Nanobody designs against an archaeal AsnC/Lrp protein

The target is an archaeal transcription regulator AsnC/Lrp ligand binding domain-containing protein: MASLIAFVSIFVESPYMDDVVQALSRLDKVVDLYEVTGEFDIVTVVSASDIEEFRDVLKNKIMKVKGVKSTVSSIVLKTHKGSGSNGDILNPTSAVSASVSHQK

The starting nanobody, numbered sequentially along its chain: EVQLVESGGGLVQAGGSLRLSCAASGFTSGIKMTDWYRQAPGKQRVVVASIFQLGDTLYSNSVKGRFTISRDNAKNTVYLQMNSLKPEDTAVYYCAALSRNERGEAPDYWGQGTQVTVSS

The two are predicted to dock like this:
């Protein structure tokens, strides 16, 4: 079963951070959600079955959230180091580090 | 507003190649991903390739290895290079863009489509 995994980095309008986190937390395809330092405010891990599901999640679930100012998606081409299972994917430090260094 | 215009479709024999173009105009700075869809007669429109804002590409299994999506930012144009074409690739090909407009909305933008016909 091939899953599409993507990191969606999100810029948030200042007064909406808590509202955005709450809304994104309810999305079942958002499997991890992090408040981060640096250029982005939030990084999510999105698990989709195919391109069409990912497009729907991005367009209708993430980008529609009031307070989401901008998004940048990075697609996971290959995992070189990580948990390797769904339960172990909840270990965010390893997954986020690998994805941020993803080539493009 | 974003406007998308496809071109490059036509009739080609199986095994041949075509290159489709999707020229974008208007407010193109908000485009997050651009997709090629296709729709065969009587079937649902399905995505075949996507290119993201940062240049990452994804393909459906039916075209992986045969089709290549690319982008020329200077011309605001996304291409679909279609090689090793098969009769089952016959469809109207549509360009679509997922964008964020100046009002913060995420409308869908679609071109009018270009016909690709692959004869056996």
């Amino acid at each position: 079963m091939a899953s599409l995994i993507a990191f969606v980095s999100i810029f948030v309008e200042s007064p909406y951070m808590d509202d955005v986190v709450q809304a994104l937390s309810r999305l079942d395809k958002v499997v991890d959600l992090y408040e981060v330092t640096g250029e982005f405010d939030i990084v999510t891990v999105v698990s989709a079955s195919d391109i069409e599901e990912f497009r729907d999640v991005l367009k209708n679930k993430i980008m529609k959230v009031k307070g989401v100012k901008s998004t940048v998606s990075s697609i996971v081409l290959k995992t070189h180091k990580g948990s390797g299972s769904n339960g172990d994917i909840l270990n965010p430090t390893s997954a986020v580090s690998a994805s941020v260094s993803h080539q493009k | 507003e974003v406007q998308l215009v496809e071109s490059g479709g036509g009739l080609v024999q199986a095994g041949g190649s075509l290159r489709l173009s999707c020229a974008a105009s208007g407010f193109t700075s908000g485009i997050k991903m651009t997709d090629w869809y296709r729709q065969a007669p009587g079937k649902q429109r399905v995505v075949v390739a996507s290119i993201f804002q940062l240049g990452d590409t994804l393909y459906s299994n039916s075209v992986k290895g045969r089709f290549t999506i690319s982008r020329d930012n200077a011309k605001n144009t996304v291409y679909l290079q279609m090689n090793s074409l098969k009769p089952e690739d016959t469809a109207v090909y549509y360009c679509a863009a997922l964008s964020r407009n100046e009002r913060g909305e995420a409308p869908d933008y679609w071109g009018q489509g270009t016909q690709v016909t692959v004869s056996s």

All structures and outcomes here come from computation, not from experiment.

1. The first design carries K32Q in CDR1, and predicted binding is essentially unchanged from the start. The binder's K32 rests against target M63, whereas glutamine hydrogen-bonds to target T71. One contact appears to offset the other, and the starting design remains the running best.

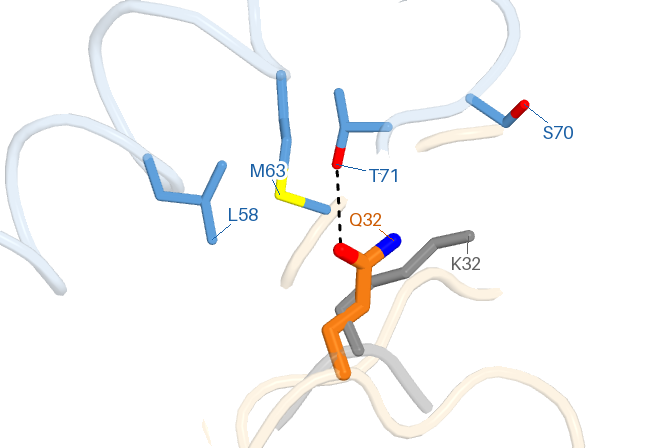
K32Q, with the old side chain in gray, the new one in orange, and target L58, M63, S70 and T71 in blue. Only one of the repeated predictions is pictured each time, with dashes for its possible hydrogen bonds; some don't hold up in repeat predictions, and the text doesn't count them.

2. With D56W in place in CDR2, predicted binding falls. The binder's D56 lies against target I75 and hydrogen-bonds to its backbone. The tryptophan design cannot be placed reliably, so its contacts are unknown, but a bulky ring is probably a poor substitute for a small hydrogen-bond acceptor.

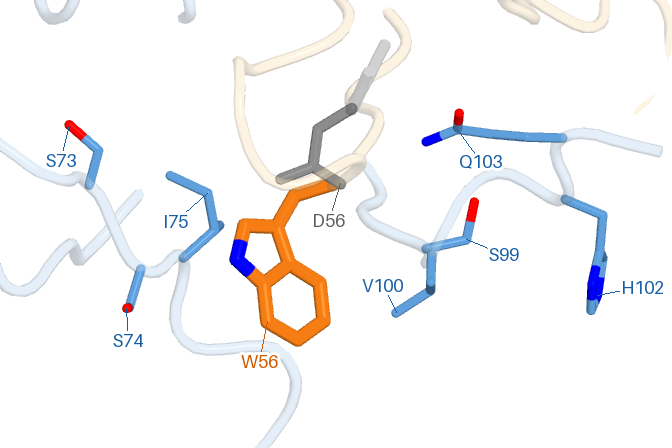
D56W, with target residues including S73, S74 and I75.

3. The computed verdict on K32E is improved binding. Glutamate keeps the contact that lysine makes with target M63, and also touches and hydrogen-bonds to target T71. Glutamine bonds to T71 without any gain, so the benefit may come from holding both target residues at once, or from the negative charge. K32E is carried forward.

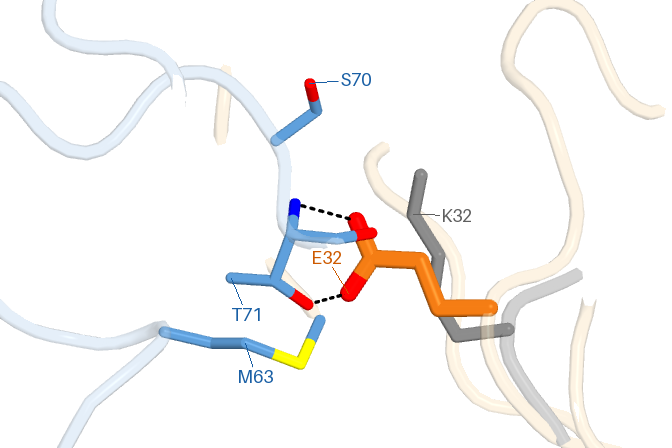
K32E, with target M63, S70 and T71.

4. L54Y in CDR2 is predicted to make the binder looser than the running best. Leucine and tyrosine both sit against V72 on a target strand. The larger ring finds no additional partner and may simply fit this spot less well.

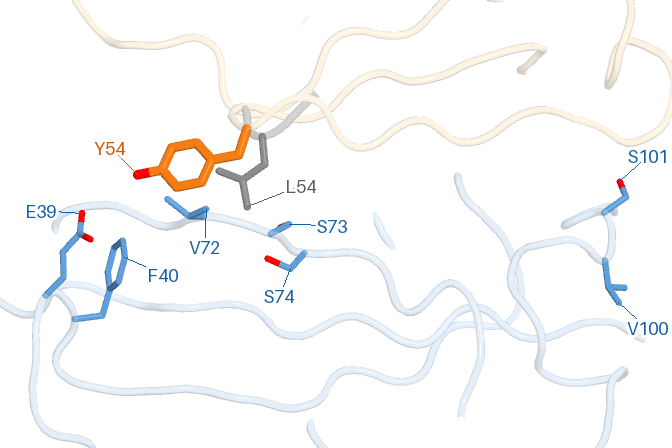
L54Y, with target residues including E39, F40, V72, S73 and S74.

5. The S99D design, set against the running best, is a weaker binder in the prediction. In CDR3, S99 has no consistent target partner, and aspartate only grazes target M63. The binder shifts, however: its E32 trades the hydrogen bond to target T71 for one to the target S73 backbone and meets target L58 and V72, while its R100 lets go of target M63. This rearrangement may account for the loss.

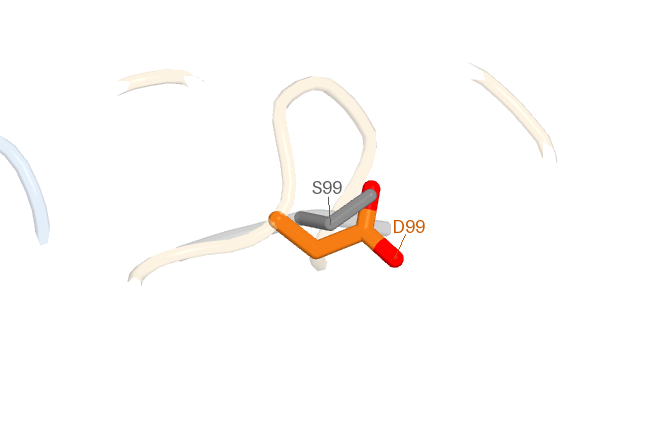
S99D, with no target residue near enough to be drawn.

6. Carrying S50V in CDR2, the binder is expected to be weaker than the running best. Valine settles against target I51, which serine hardly reaches, but the binder's D56 loses both its packing and its hydrogen bond at target I75. The new hydrophobic contact seems not to repay that cost.

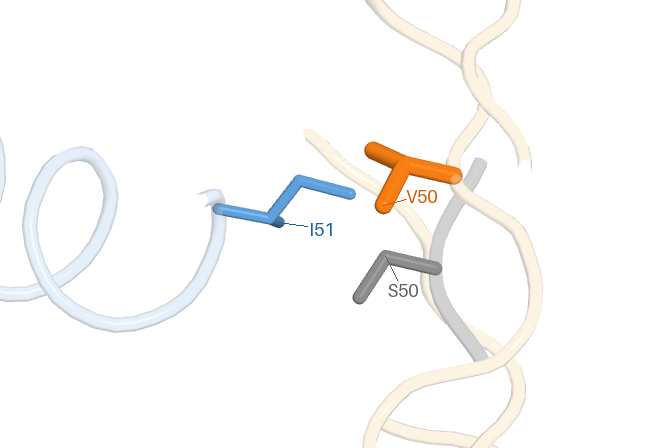
S50V, with target I51.

7. For D108W in CDR3, the prediction is much weaker binding than the running best. The binder's D108 forms a salt bridge with K59 on a target helix. No trustworthy arrangement emerges for the tryptophan design, so new contacts cannot be read, though removal of the charge pair is a plausible cause.

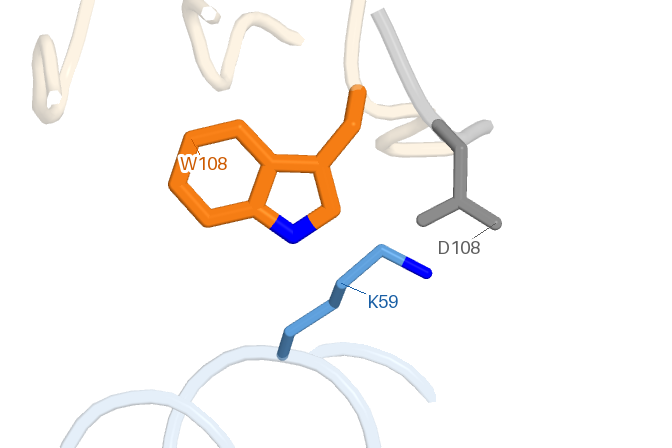
D108W, with target K59.

8. With L54R in place, modelled binding drops. Arginine still meets target V72, as leucine does, but the binder's D56 comes away from target I75 and its L98 from target M63. A long, charged side chain here appears to unsettle other parts of the interface.

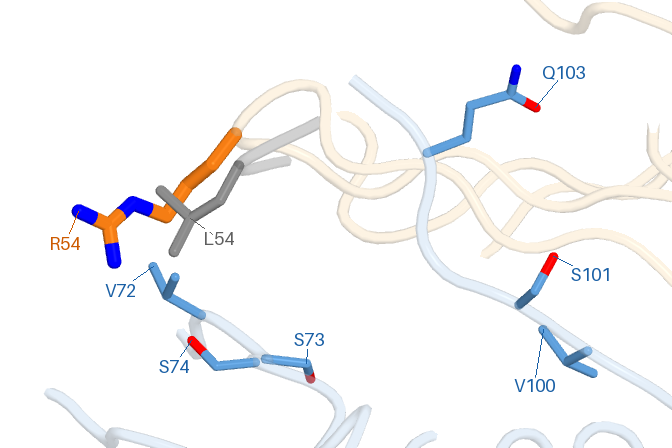
L54R, with target residues including V72, S73 and S74.

9. The verdict on L98F in CDR3 is reduced predicted binding. Leucine nestles among target L58, K59 and M63, and phenylalanine keeps these while adding target R55. Elsewhere, the binder's E32 stops packing against target T71, and its V47 loses a backbone hydrogen bond to target E52. The ring may be too large to let the rest of the binder seat properly.

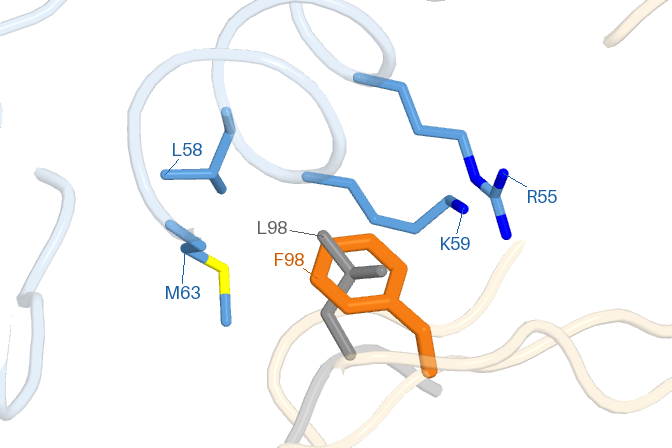
L98F, with target R55, L58, K59 and M63.

10. L54H is expected to loosen binding relative to the running best. Histidine retains leucine's contact with target V72 and reaches target S73, hydrogen-bonding to its backbone. Meanwhile the binder's D56 loses its hold on target I75, and its L58 parts from target L4. As with S50V, a local gain seems outweighed by losses nearby.

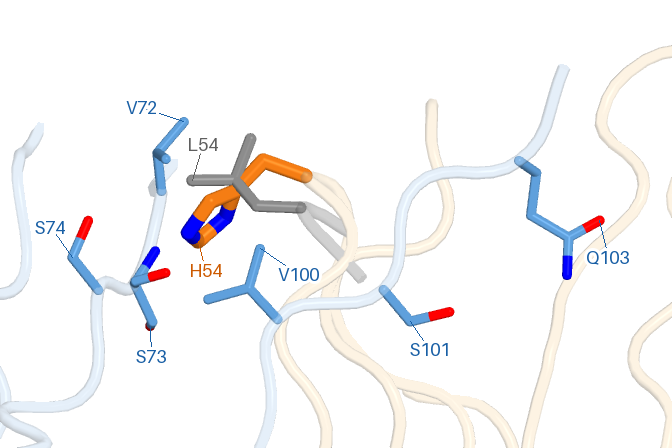
L54H, with target residues including V72, S73 and S74.

11. Set against the running best, the P107T design is a stronger predicted binder. Proline and threonine at this CDR3 position both only brush target K59, so the contacts do not explain the gain. P107T is carried forward alongside K32E.

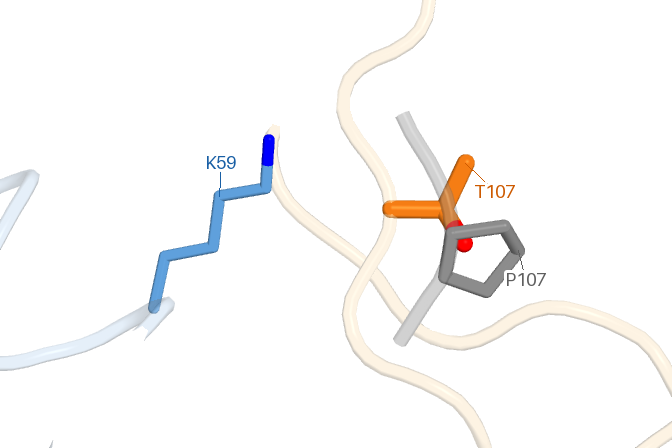
P107T, with target K59.

12. Carrying A97Y in CDR3, the binder is predicted to be little different from the running best. Alanine and tyrosine each make only marginal contact with target R55, so the ring appears to add nothing to the interface. A97 stays.

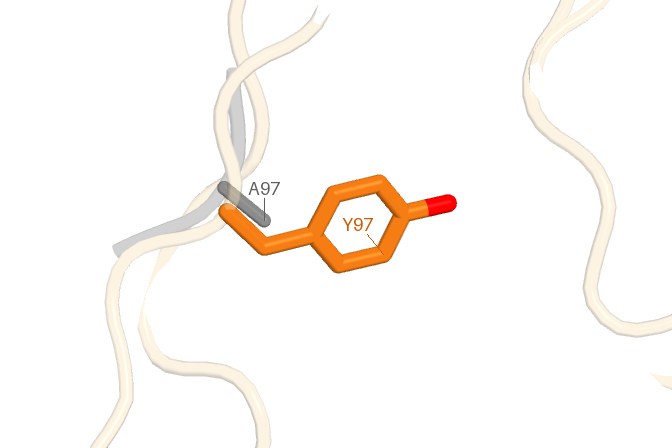
A97Y, with no target residue close enough to appear.

13. For S50T, the computed call is roughly unchanged binding. Threonine makes fuller contact with target I51 than serine does, and the binder's Y37 meets target E52 while its F52 leaves target S73. Unlike valine, threonine keeps a hydroxyl and spares the contacts of the binder's D56, which may be why it is tolerated. The running best keeps S50.

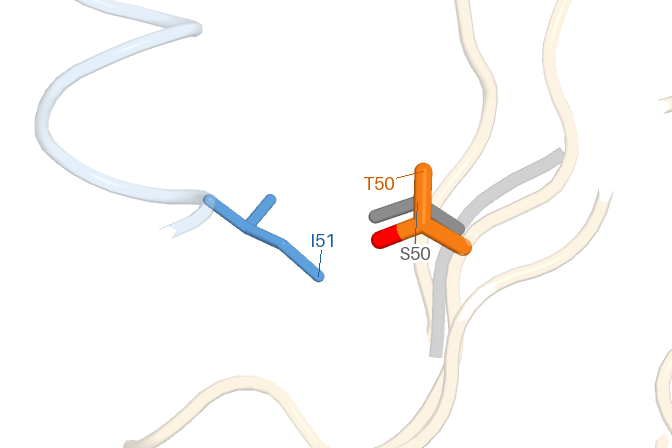
S50T, with target I51.

14. With L54I in place, predicted binding stays about level. The side chain's contact moves along the target strand from V72 to S74. Taken with the tyrosine, arginine and histidine designs, this suggests a preference for a medium-sized aliphatic residue. L54 is retained.

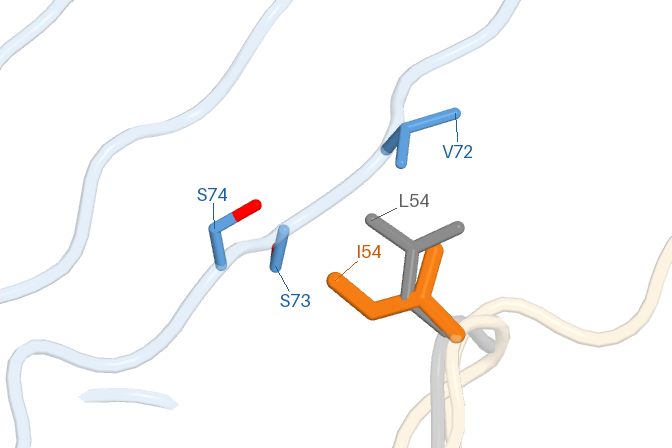
L54I, with target V72, S73 and S74.

15. The modelled verdict on D108Y is reduced binding. In the running best, D108 forms salt bridges with both target R55 and K59. Tyrosine touches both and hydrogen-bonds to R55, but cannot pair with their charges. Among other changes, the binder's Y37 gains hydrogen bonds to target E52 and R55, while its V47 loses the backbone bond to target E52. Both aromatic replacements fare worse than aspartate, which points to a need for its charge, its small size, or both.

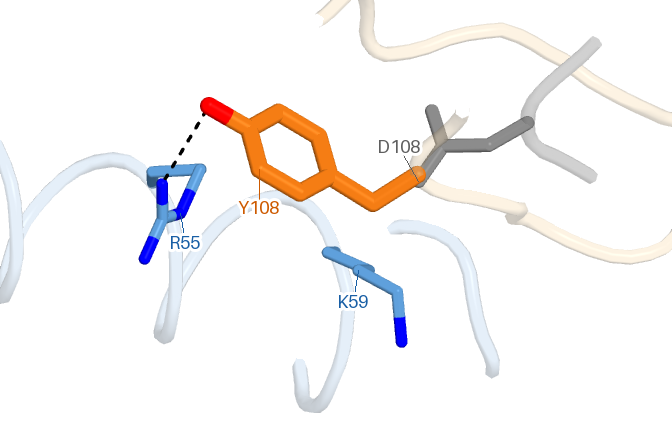
D108Y, with target R55 and K59.

16. F52L in CDR2 is predicted to make the binder tighter than the running best. Leucine touches the same target residues as phenylalanine, F54, S73 and I75, while the binder shifts its position. The smaller side chain may allow better seating, although the unchanged partners leave the reason uncertain. F52L is kept.

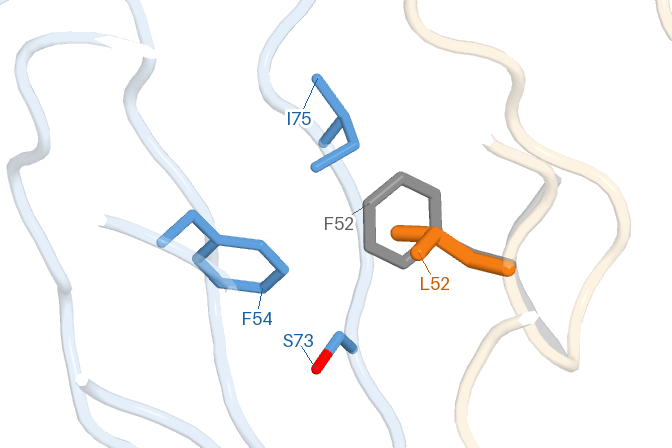
F52L, with target F54, S73 and I75.

The best design overall combines K32E, F52L and P107T. It ranks far above the start in predicted binding, and its interface is modelled with confidence.

Its sequence: EVQLVESGGGLVQAGGSLRLSCAASGFTSGIEMTDWYRQAPGKQRVVVASILQLGDTLYSNSVKGRFTISRDNAKNTVYLQMNSLKPEDTAVYYCAALSRNERGEATDYWGQGTQVTVSS

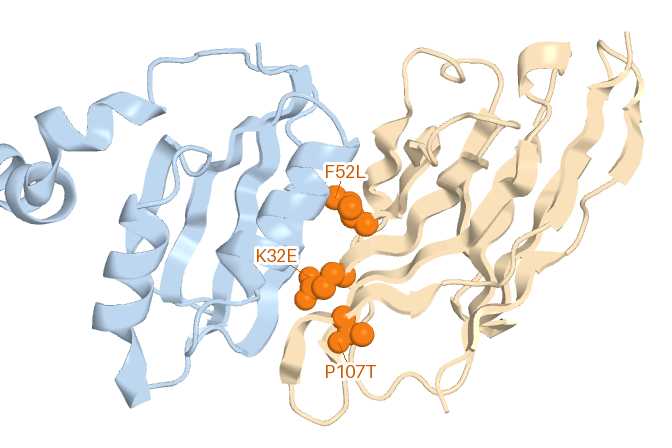
The whole final complex, with the target in pale blue, the binder in pale orange, and the side chains changed by K32E, F52L and P107T as orange spheres.

The predictions favor a binder that meets the target's basic helical residues with acidic side chains. The binder's D108 pairs with target R55 and K59, and its D35, which is not varied, also pairs with R55. Along the target's strand, the preferred residues are hydrogen-bonding acids: glutamate at binder position 32, spanning target M63 and T71, and aspartate at 56, bonded to the target I75 backbone.

For packing, the predictions favor medium-sized aliphatic side chains: leucine at binder position 52 against target F54, S73 and I75, leucine or isoleucine at 54 against the strand, and leucine at 98 against target L58, K59 and M63. Serine or threonine suits binder position 50, and threonine outranks proline at 107. The binder's M33, V47, L58, R100 and A106 also line the interface, but their alternatives are untested.

The predictions argue against the aromatic residues tried at binder positions 52, 54, 56, 98 and 108, as well as arginine at 54, valine at 50 and aspartate at 99. Added contacts are no guarantee of better predicted binding, particularly when they come at the expense of the hydrogen bond between binder D56 and target I75.